Designing a minibinder against a LexA family protein

The target is a LexA family protein, or possibly one domain of it. The site is a mostly helical surface where aromatic and aliphatic side chains lie among polar groups and arginines.

Target sequence: MVHTTFPLDLIQAQRDWNRTYAALERRPLETAVLRRRLQQLSARLASHPFWETRAGRSPAAKVELRRRVRELEQAEGCLTERQERILECIRDWVAEHGEAPSMREIGDCVGLSSTASVGYQLDRMEELGVIVRGPSRGRGRGIALRW

The starting binder has 70 residues: MSERRRRRREIARQFLADNREAVLAIASGEASSTPSAQQVLAAFLWEFGDDDERAEIFREELRRVLRRAA

In silico complex, binder last:
């Protein structure tokens, strides 16, 4: 089975689109900002260069993106409050440093004093499918976001 | 008519109203070369691509806009 790897910014744009549309469904008034946001996100999604790649030209690629994001959002809904903080820490760290944080760095960010406690939480999150753990390079930097 | 369907129709109506000139240009065949019109077409095809009800509602509202302009 071939696992399509979508660019992170494409995944995030689809997530933002889903959230913006859901907000429009809930709010009957003062929608102008949300409507502008939705239009901008739709244009960004439709014009993304990934669709011009071999994988992106597949007839199923856009359906696969939406399905992948829906699955990720569902899995994130199963996270505990602590696990949500861990995921946010990882996302922020990768955005700032270009690499995954160590388990010690995660522990410092979310207030867990033991790398064993961090490891336990990461194992549960991997079982839910929100992260992937790969080979460590001696500092526990084998964590990657699923997308 | 369910509440969700009513809300989706209102979203479609507001989207089409926000982009009325671009939508009409696309429908007349004038629009393929302008970035704004391309963005509106992309939004139409993308936003409703994985929900048949949203696509159906959008097409109904688009037809309404086009009939009133004729």

The binder's first helix lies along the target's Tyr21, Leu24, Glu25 and Arg35. Its second helix, the following loop and its third helix reach the target's Trp17, Leu38, Trp51 and Arg66. All structures and binding outcomes here are computed, not measured in a laboratory. Each variant is compared with the parent sequence, meaning the best design so far.

1. Binder Asp18 forms a salt bridge with target Arg35. Binder Trp46 packs against the target's Leu45, Trp51, Lys62 and Leu65, and its backbone hydrogen-bonds to target Arg66. Does D18W with W46Y raise, lower or preserve predicted binding? Result: It lowers it. The binder cannot be placed reliably, so the new contacts are unknown. Tyrosine may fill the tryptophan's space poorly, but either swap could be responsible.

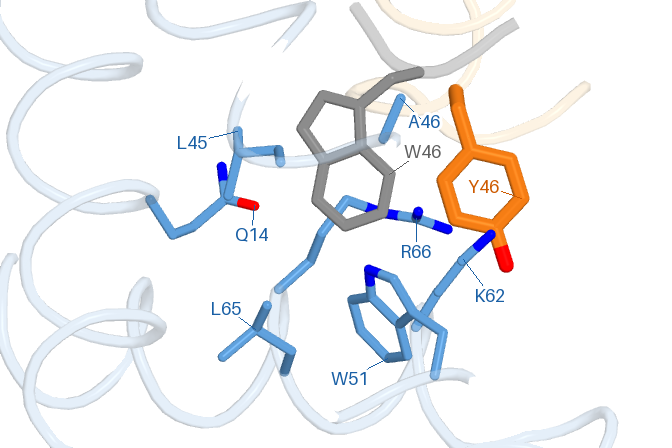
W46Y near target Leu45, Trp51 and Lys62, with the old side chain gray, the new one orange and target residues blue. Here and below, any dashes link polar atoms that lie close in one sampled model; some don't hold up in repeat predictions, and the text doesn't count them.

2. Binder Arg54, in the third helix, lies against target Trp17 and Tyr21. Would passing over R54H mean missing a better binder? Result: No, predicted binding declines. Histidine only grazes Tyr21, although binder Arg4 gains a salt bridge with target Glu25. Arginine's length and flat, charged tip probably suit these aromatic rings better.

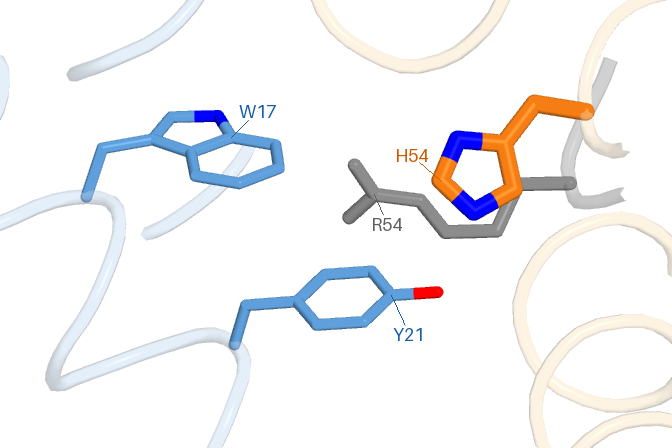
R54H beside target Trp17 and Tyr21.

3. Binder Arg8, in the first helix, pairs with the negative charge of target Glu25. Is the R8Y variant a predicted gain or loss for binding? Result: Seemingly a loss. No dependable bound arrangement emerges. Tyrosine is uncharged, so losing the salt bridge is a plausible cause.

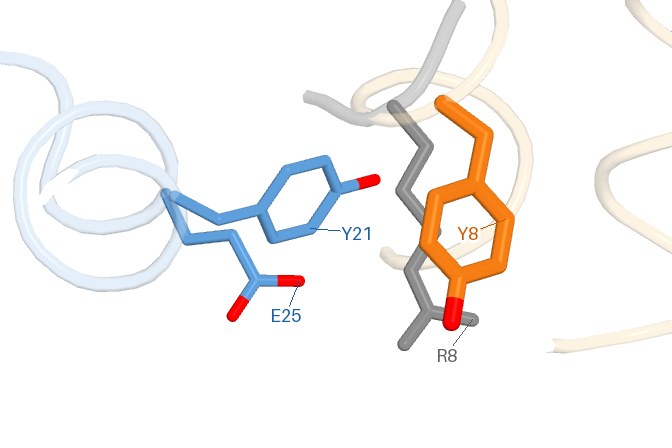
R8Y beside target Tyr21 and Glu25.

4. Binder Asp18, also in the first helix, makes its salt bridge with target Arg35. Is D18Q likely to make the binder stickier? Result: No, it is predicted to be less sticky. Glutamine rests against Arg35 and hydrogen-bonds to target Gln39, while binder Arg54 loses contact with target Trp17. These contacts do not establish which change matters.

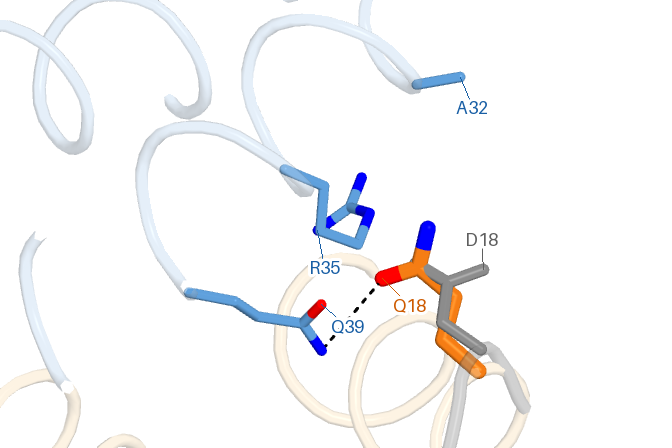
D18Q near target Ala32, Arg35 and Gln39.

5. In the first helix, binder Ile11 nestles against target Tyr21, Leu24 and Glu25, while binder Phe15 has no consistent contact. Is I11F with F15L a predicted upgrade or downgrade? Result: A large downgrade. The model finds no convincing placement. A ring at position 11 may crowd a snug spot, though the effects of the swaps cannot be separated.

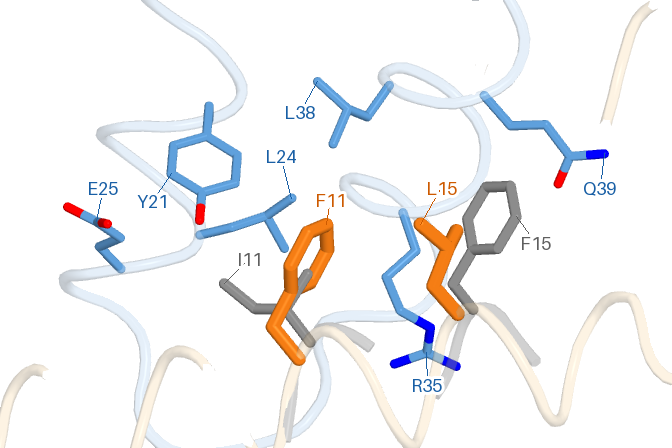
I11F and F15L near target Tyr21, Leu24, Arg35 and Leu38.

6. Binder Arg7 hydrogen-bonds to the target backbone at Leu24 and Arg27. Does R7K raise, lower or preserve predicted binding? Result: It roughly preserves it. Lysine keeps the bond to Arg27 and leans on target Glu25. Either long, positive hydrogen-bond donor seems adequate, and the parent sequence stays.

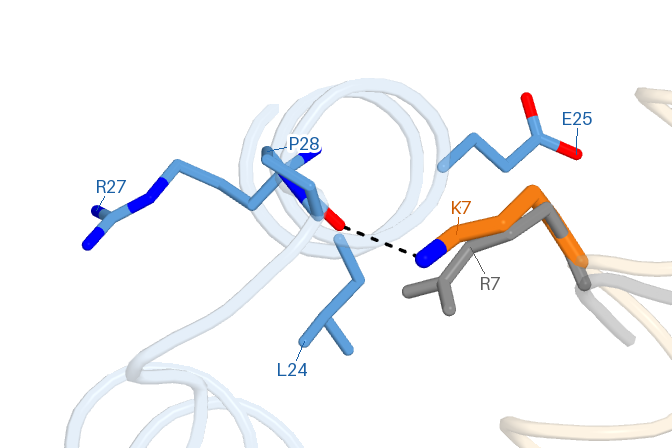
R7K near target Leu24, Glu25 and Arg27.

7. Binder Glu47, in the second helix, packs against target Trp17 and Leu38 and hydrogen-bonds to target Ser42. Binder Val65, in the third helix, has no lasting contact. Would skipping E47M with V65F mean missing a better binder? Result: Yes, the variant is predicted to bind better, and both swaps enter the parent sequence. Methionine keeps the packing without the hydrogen bond, and binder Trp46 now reaches target Trp17. Removing a charge from this greasy patch may help. Phe65 makes no regular contact, but an indirect contribution cannot be excluded.

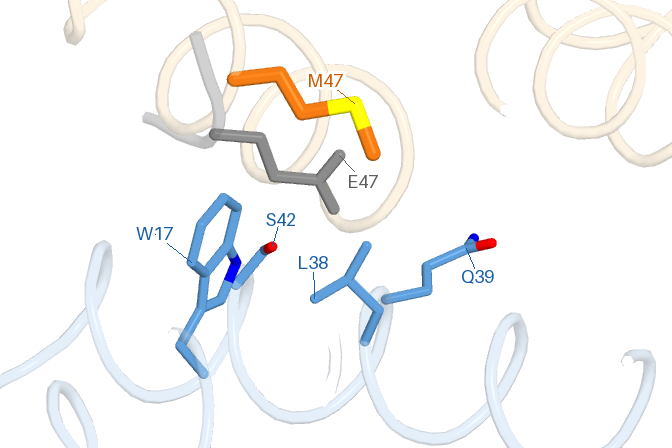
E47M among target Trp17, Leu38 and Ser42.

8. Binder Ala42, in the second helix, brushes target Ser42 and Ala46. Is A42G a predicted gain or loss? Result: Seemingly neither, and alanine stays. Glycine makes similarly faint contact, while some first-helix contacts shift. The methyl group apparently contributes little.

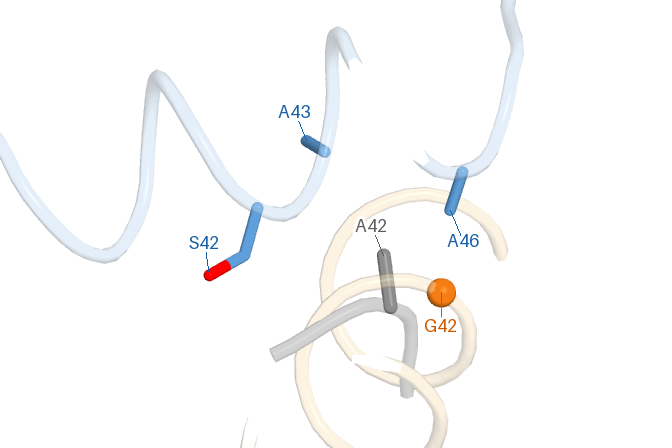
A42G opposite target Ser42, Ala43 and Ala46.

9. Binder Ile11 sits against target Tyr21, Leu24 and Glu25. Is I11K likely to make the binder stickier? Result: No, it is predicted to be far less sticky, with no trustworthy bound structure. Despite the nearby glutamate, this spot probably needs a compact hydrophobic group, and burying a charge would be costly.

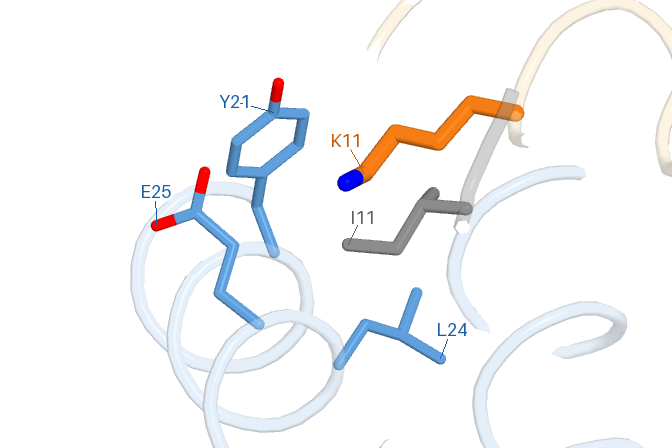
I11K beside target Tyr21, Leu24 and Glu25.

10. Binder Ala43, in the second helix, only skims target Gln39 and Ser42. Is A43E a predicted upgrade or downgrade? Result: A sideways move, which is not carried forward. Glutamate packs against both residues, but binder Trp46 loses a hydrogen bond to target Gln14. The cost of partly burying a charge may offset the added contact.

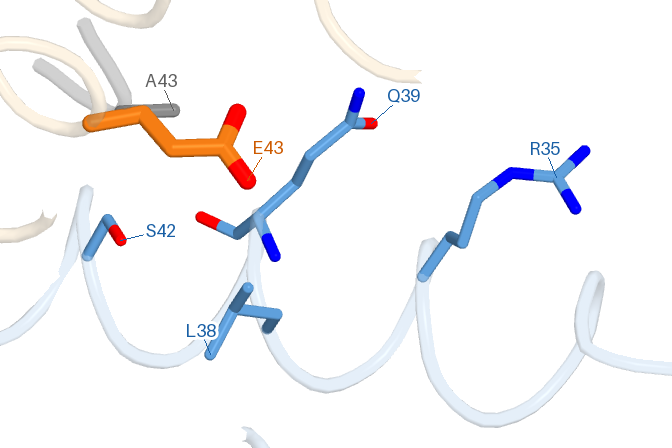
A43E near target Leu38, Gln39 and Ser42.

11. Binder Asp18 still pairs with target Arg35. Does D18G raise, lower or preserve predicted binding? Result: It roughly preserves it, and aspartate stays. Glycine has no persistent contact, while binder Gln39 gains a hydrogen bond to target Gln39. The salt bridge appears dispensable in this parent sequence.

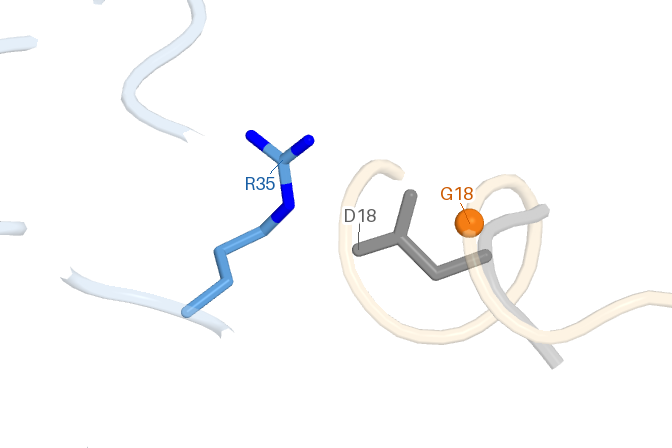
D18G opposite target Arg35.

12. Binder Gln39, in the second helix, lightly touches target Ala43. Would leaving out Q39T mean missing a better binder? Result: No, predicted binding is about the same, so the swap is not kept. Threonine makes no stable contact, and binder Gln14 loses its hydrogen bond to target Thr31. Position 39 seems peripheral.

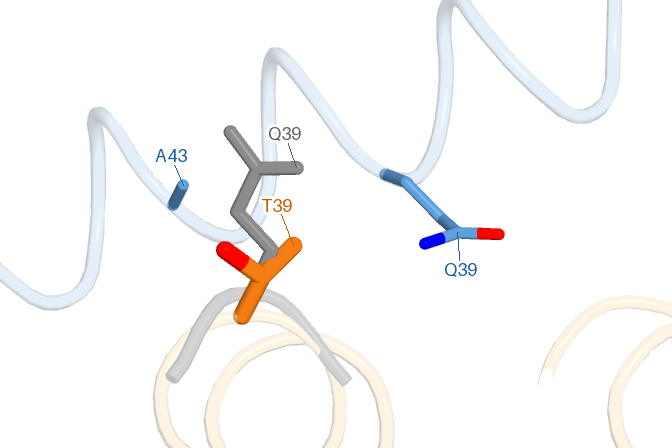
Q39T near target Gln39 and Ala43.

13. Binder Ile11 packs against target Tyr21, Leu24 and Glu25, and binder Asn19 hydrogen-bonds to target Gln39. Is I11V with N19Y a predicted gain or loss? Result: Seemingly a loss. Valine no longer reaches Glu25, tyrosine trades the hydrogen bond for packing on Gln39, and binder Arg8 loses contact with Tyr21. A looser fit at position 11, the missing bond or both could explain it.

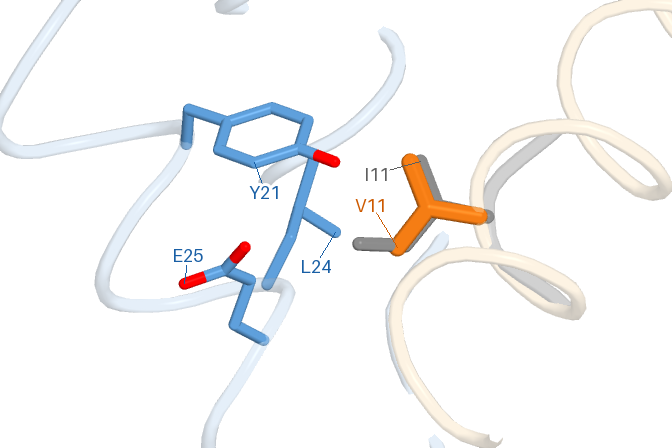
I11V beside target Tyr21, Leu24 and Glu25.

14. Binder Ala43 makes only glancing contact with target Gln39 and Ser42. Is A43M likely to make the binder stickier? Result: Yes, it is predicted to be stickier and joins the parent sequence. Methionine lies against Gln39, and binder Phe15 gains packing on target Leu24 and Arg35. Meanwhile binder Met47 leaves target Leu38, and binder Arg8 leaves target Tyr21. Since glutamate brings no gain here, the benefit may come from uncharged bulk that reseats the neighbors.

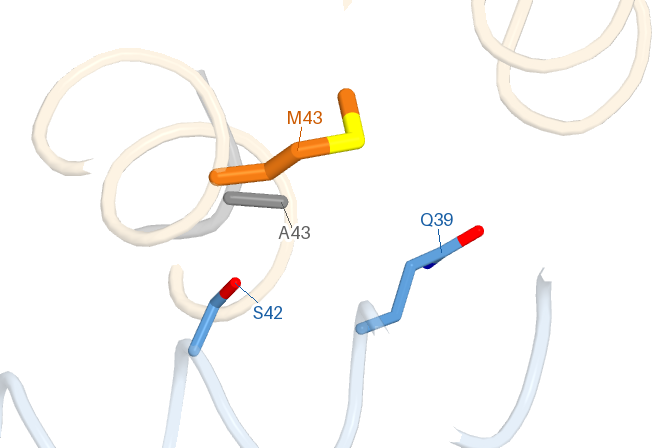
A43M beside target Gln39 and Ser42.

15. Binder Met47 now rests on target Tyr21, and binder Arg54 on target Trp17 and Tyr21. Is M47G with R54Y a predicted upgrade or downgrade? Result: A downgrade. Glycine scarcely reaches Trp17, and tyrosine keeps Tyr21 but loses Trp17. Binder Phe15 also loses much of its packing. Tyrosine's new hydrogen bond to target Glu25 and a salt bridge from binder Asp50 to target Arg66 do not compensate. Poorer coverage of the aromatic patch is a likely cause, though neither swap is isolated.

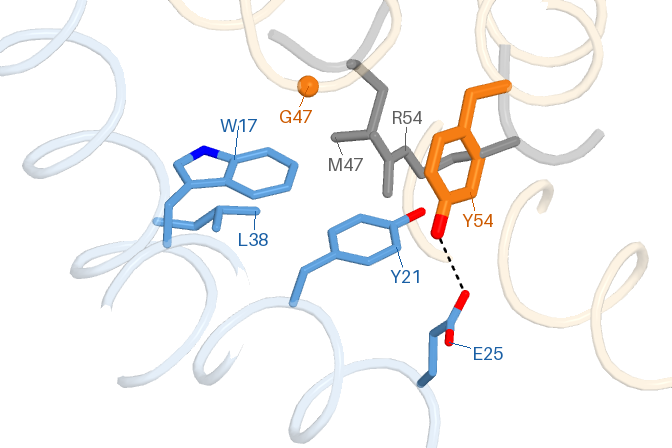
R54Y and M47G near target Trp17, Tyr21, Glu25 and Leu38.

16. In the current parent sequence, binder Phe15 contacts target Leu24, Arg35, Leu38 and Gln39. Does F15M raise, lower or preserve predicted binding? Result: It raises it, and the swap is carried forward. Methionine packs only against Arg35 and Leu38. Its flexible chain may fit more comfortably than a rigid ring, though the contacts alone do not explain the gain.

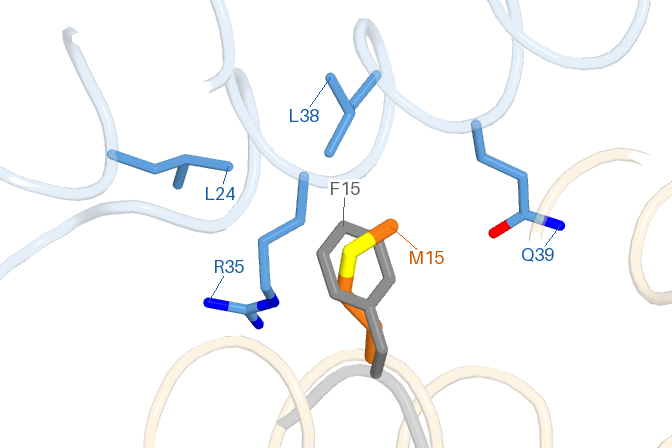
F15M among target Leu24, Arg35, Leu38 and Gln39.

17. Binder Gln39 just brushes target Gln39 and Ala43. Would passing over Q39E mean missing a better binder? Result: No, predicted binding is about the same, and glutamine stays. Glutamate touches the same residues just as lightly, so its charge probably remains in water.

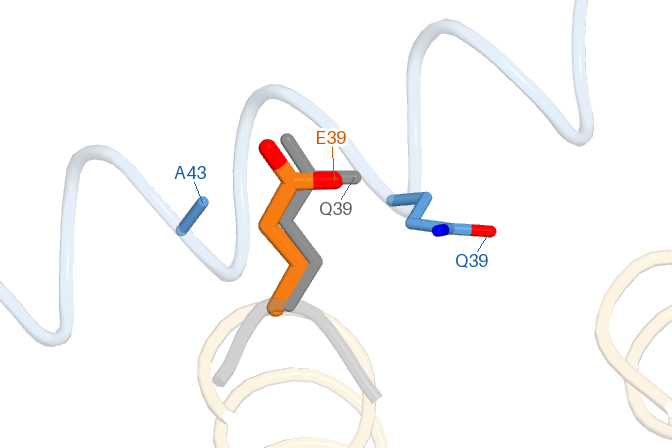
Q39E near target Gln39 and Ala43.

18. Binder Asp18 retains its salt bridge with target Arg35. On this parent sequence, is D18Q a predicted gain or loss? Result: Seemingly a wash, and aspartate stays. Glutamine hydrogen-bonds to target Arg35 and Gln39. The same swap fares worse in variant 4, which suggests that its effect depends on the rest of the interface.

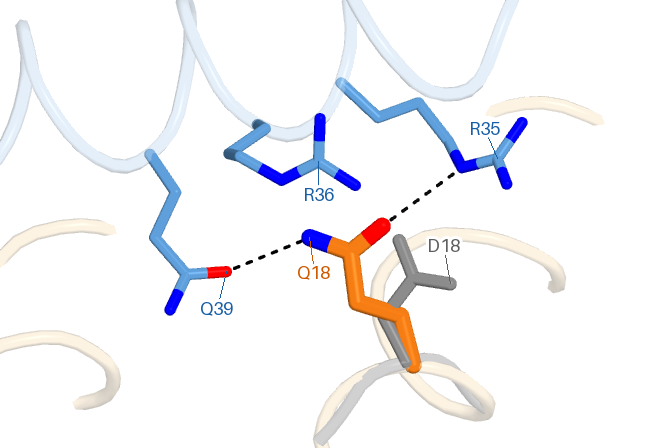
D18Q near target Arg35, Arg36 and Gln39.

The best design is variant 16, which carries F15M, A43M, E47M and V65F. It is predicted to bind far better than the starting binder, and its interface is modelled with confidence.

Final sequence: MSERRRRRREIARQMLADNREAVLAIASGEASSTPSAQQVLAMFLWMFGDDDERAEIFREELRRFLRRAA

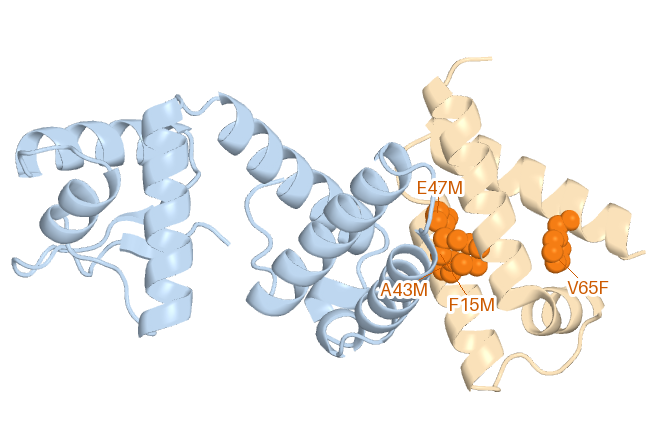
The final complex, with the target pale blue, the binder pale orange and side chains that differ from the start as orange spheres.

For this target, the predictions favor well-fitted hydrophobic side chains bordered by polar ones. Binder position 11 does best with isoleucine against target Tyr21 and Leu24, and position 15 with methionine against target Arg35 and Leu38. Methionine is also favored at binder position 43, although its direct contact does not persist in the final model. Target Trp17 and Tyr21 are covered by binder Met47 and Arg54, while binder Trp46 packs among target Trp17, Leu45, Trp51 and Lys62. The evidence for Met47 and Trp46 comes only from paired swaps.

Around this core, the predictions favor binder Arg8 opposite target Glu25 and accept arginine or lysine at binder position 7. Binder Gln14, Asn19 and Asp50 add polar contacts but are never tested alone. Binder positions 39 and 42 tolerate the swaps tried, as does position 18 in the later parent sequences. The predictions argue most strongly against lysine at binder position 11, and also against tyrosine at 8, histidine at 54 and paired swaps that disturb Ile11, Trp46 or the cover over the target's aromatic patch.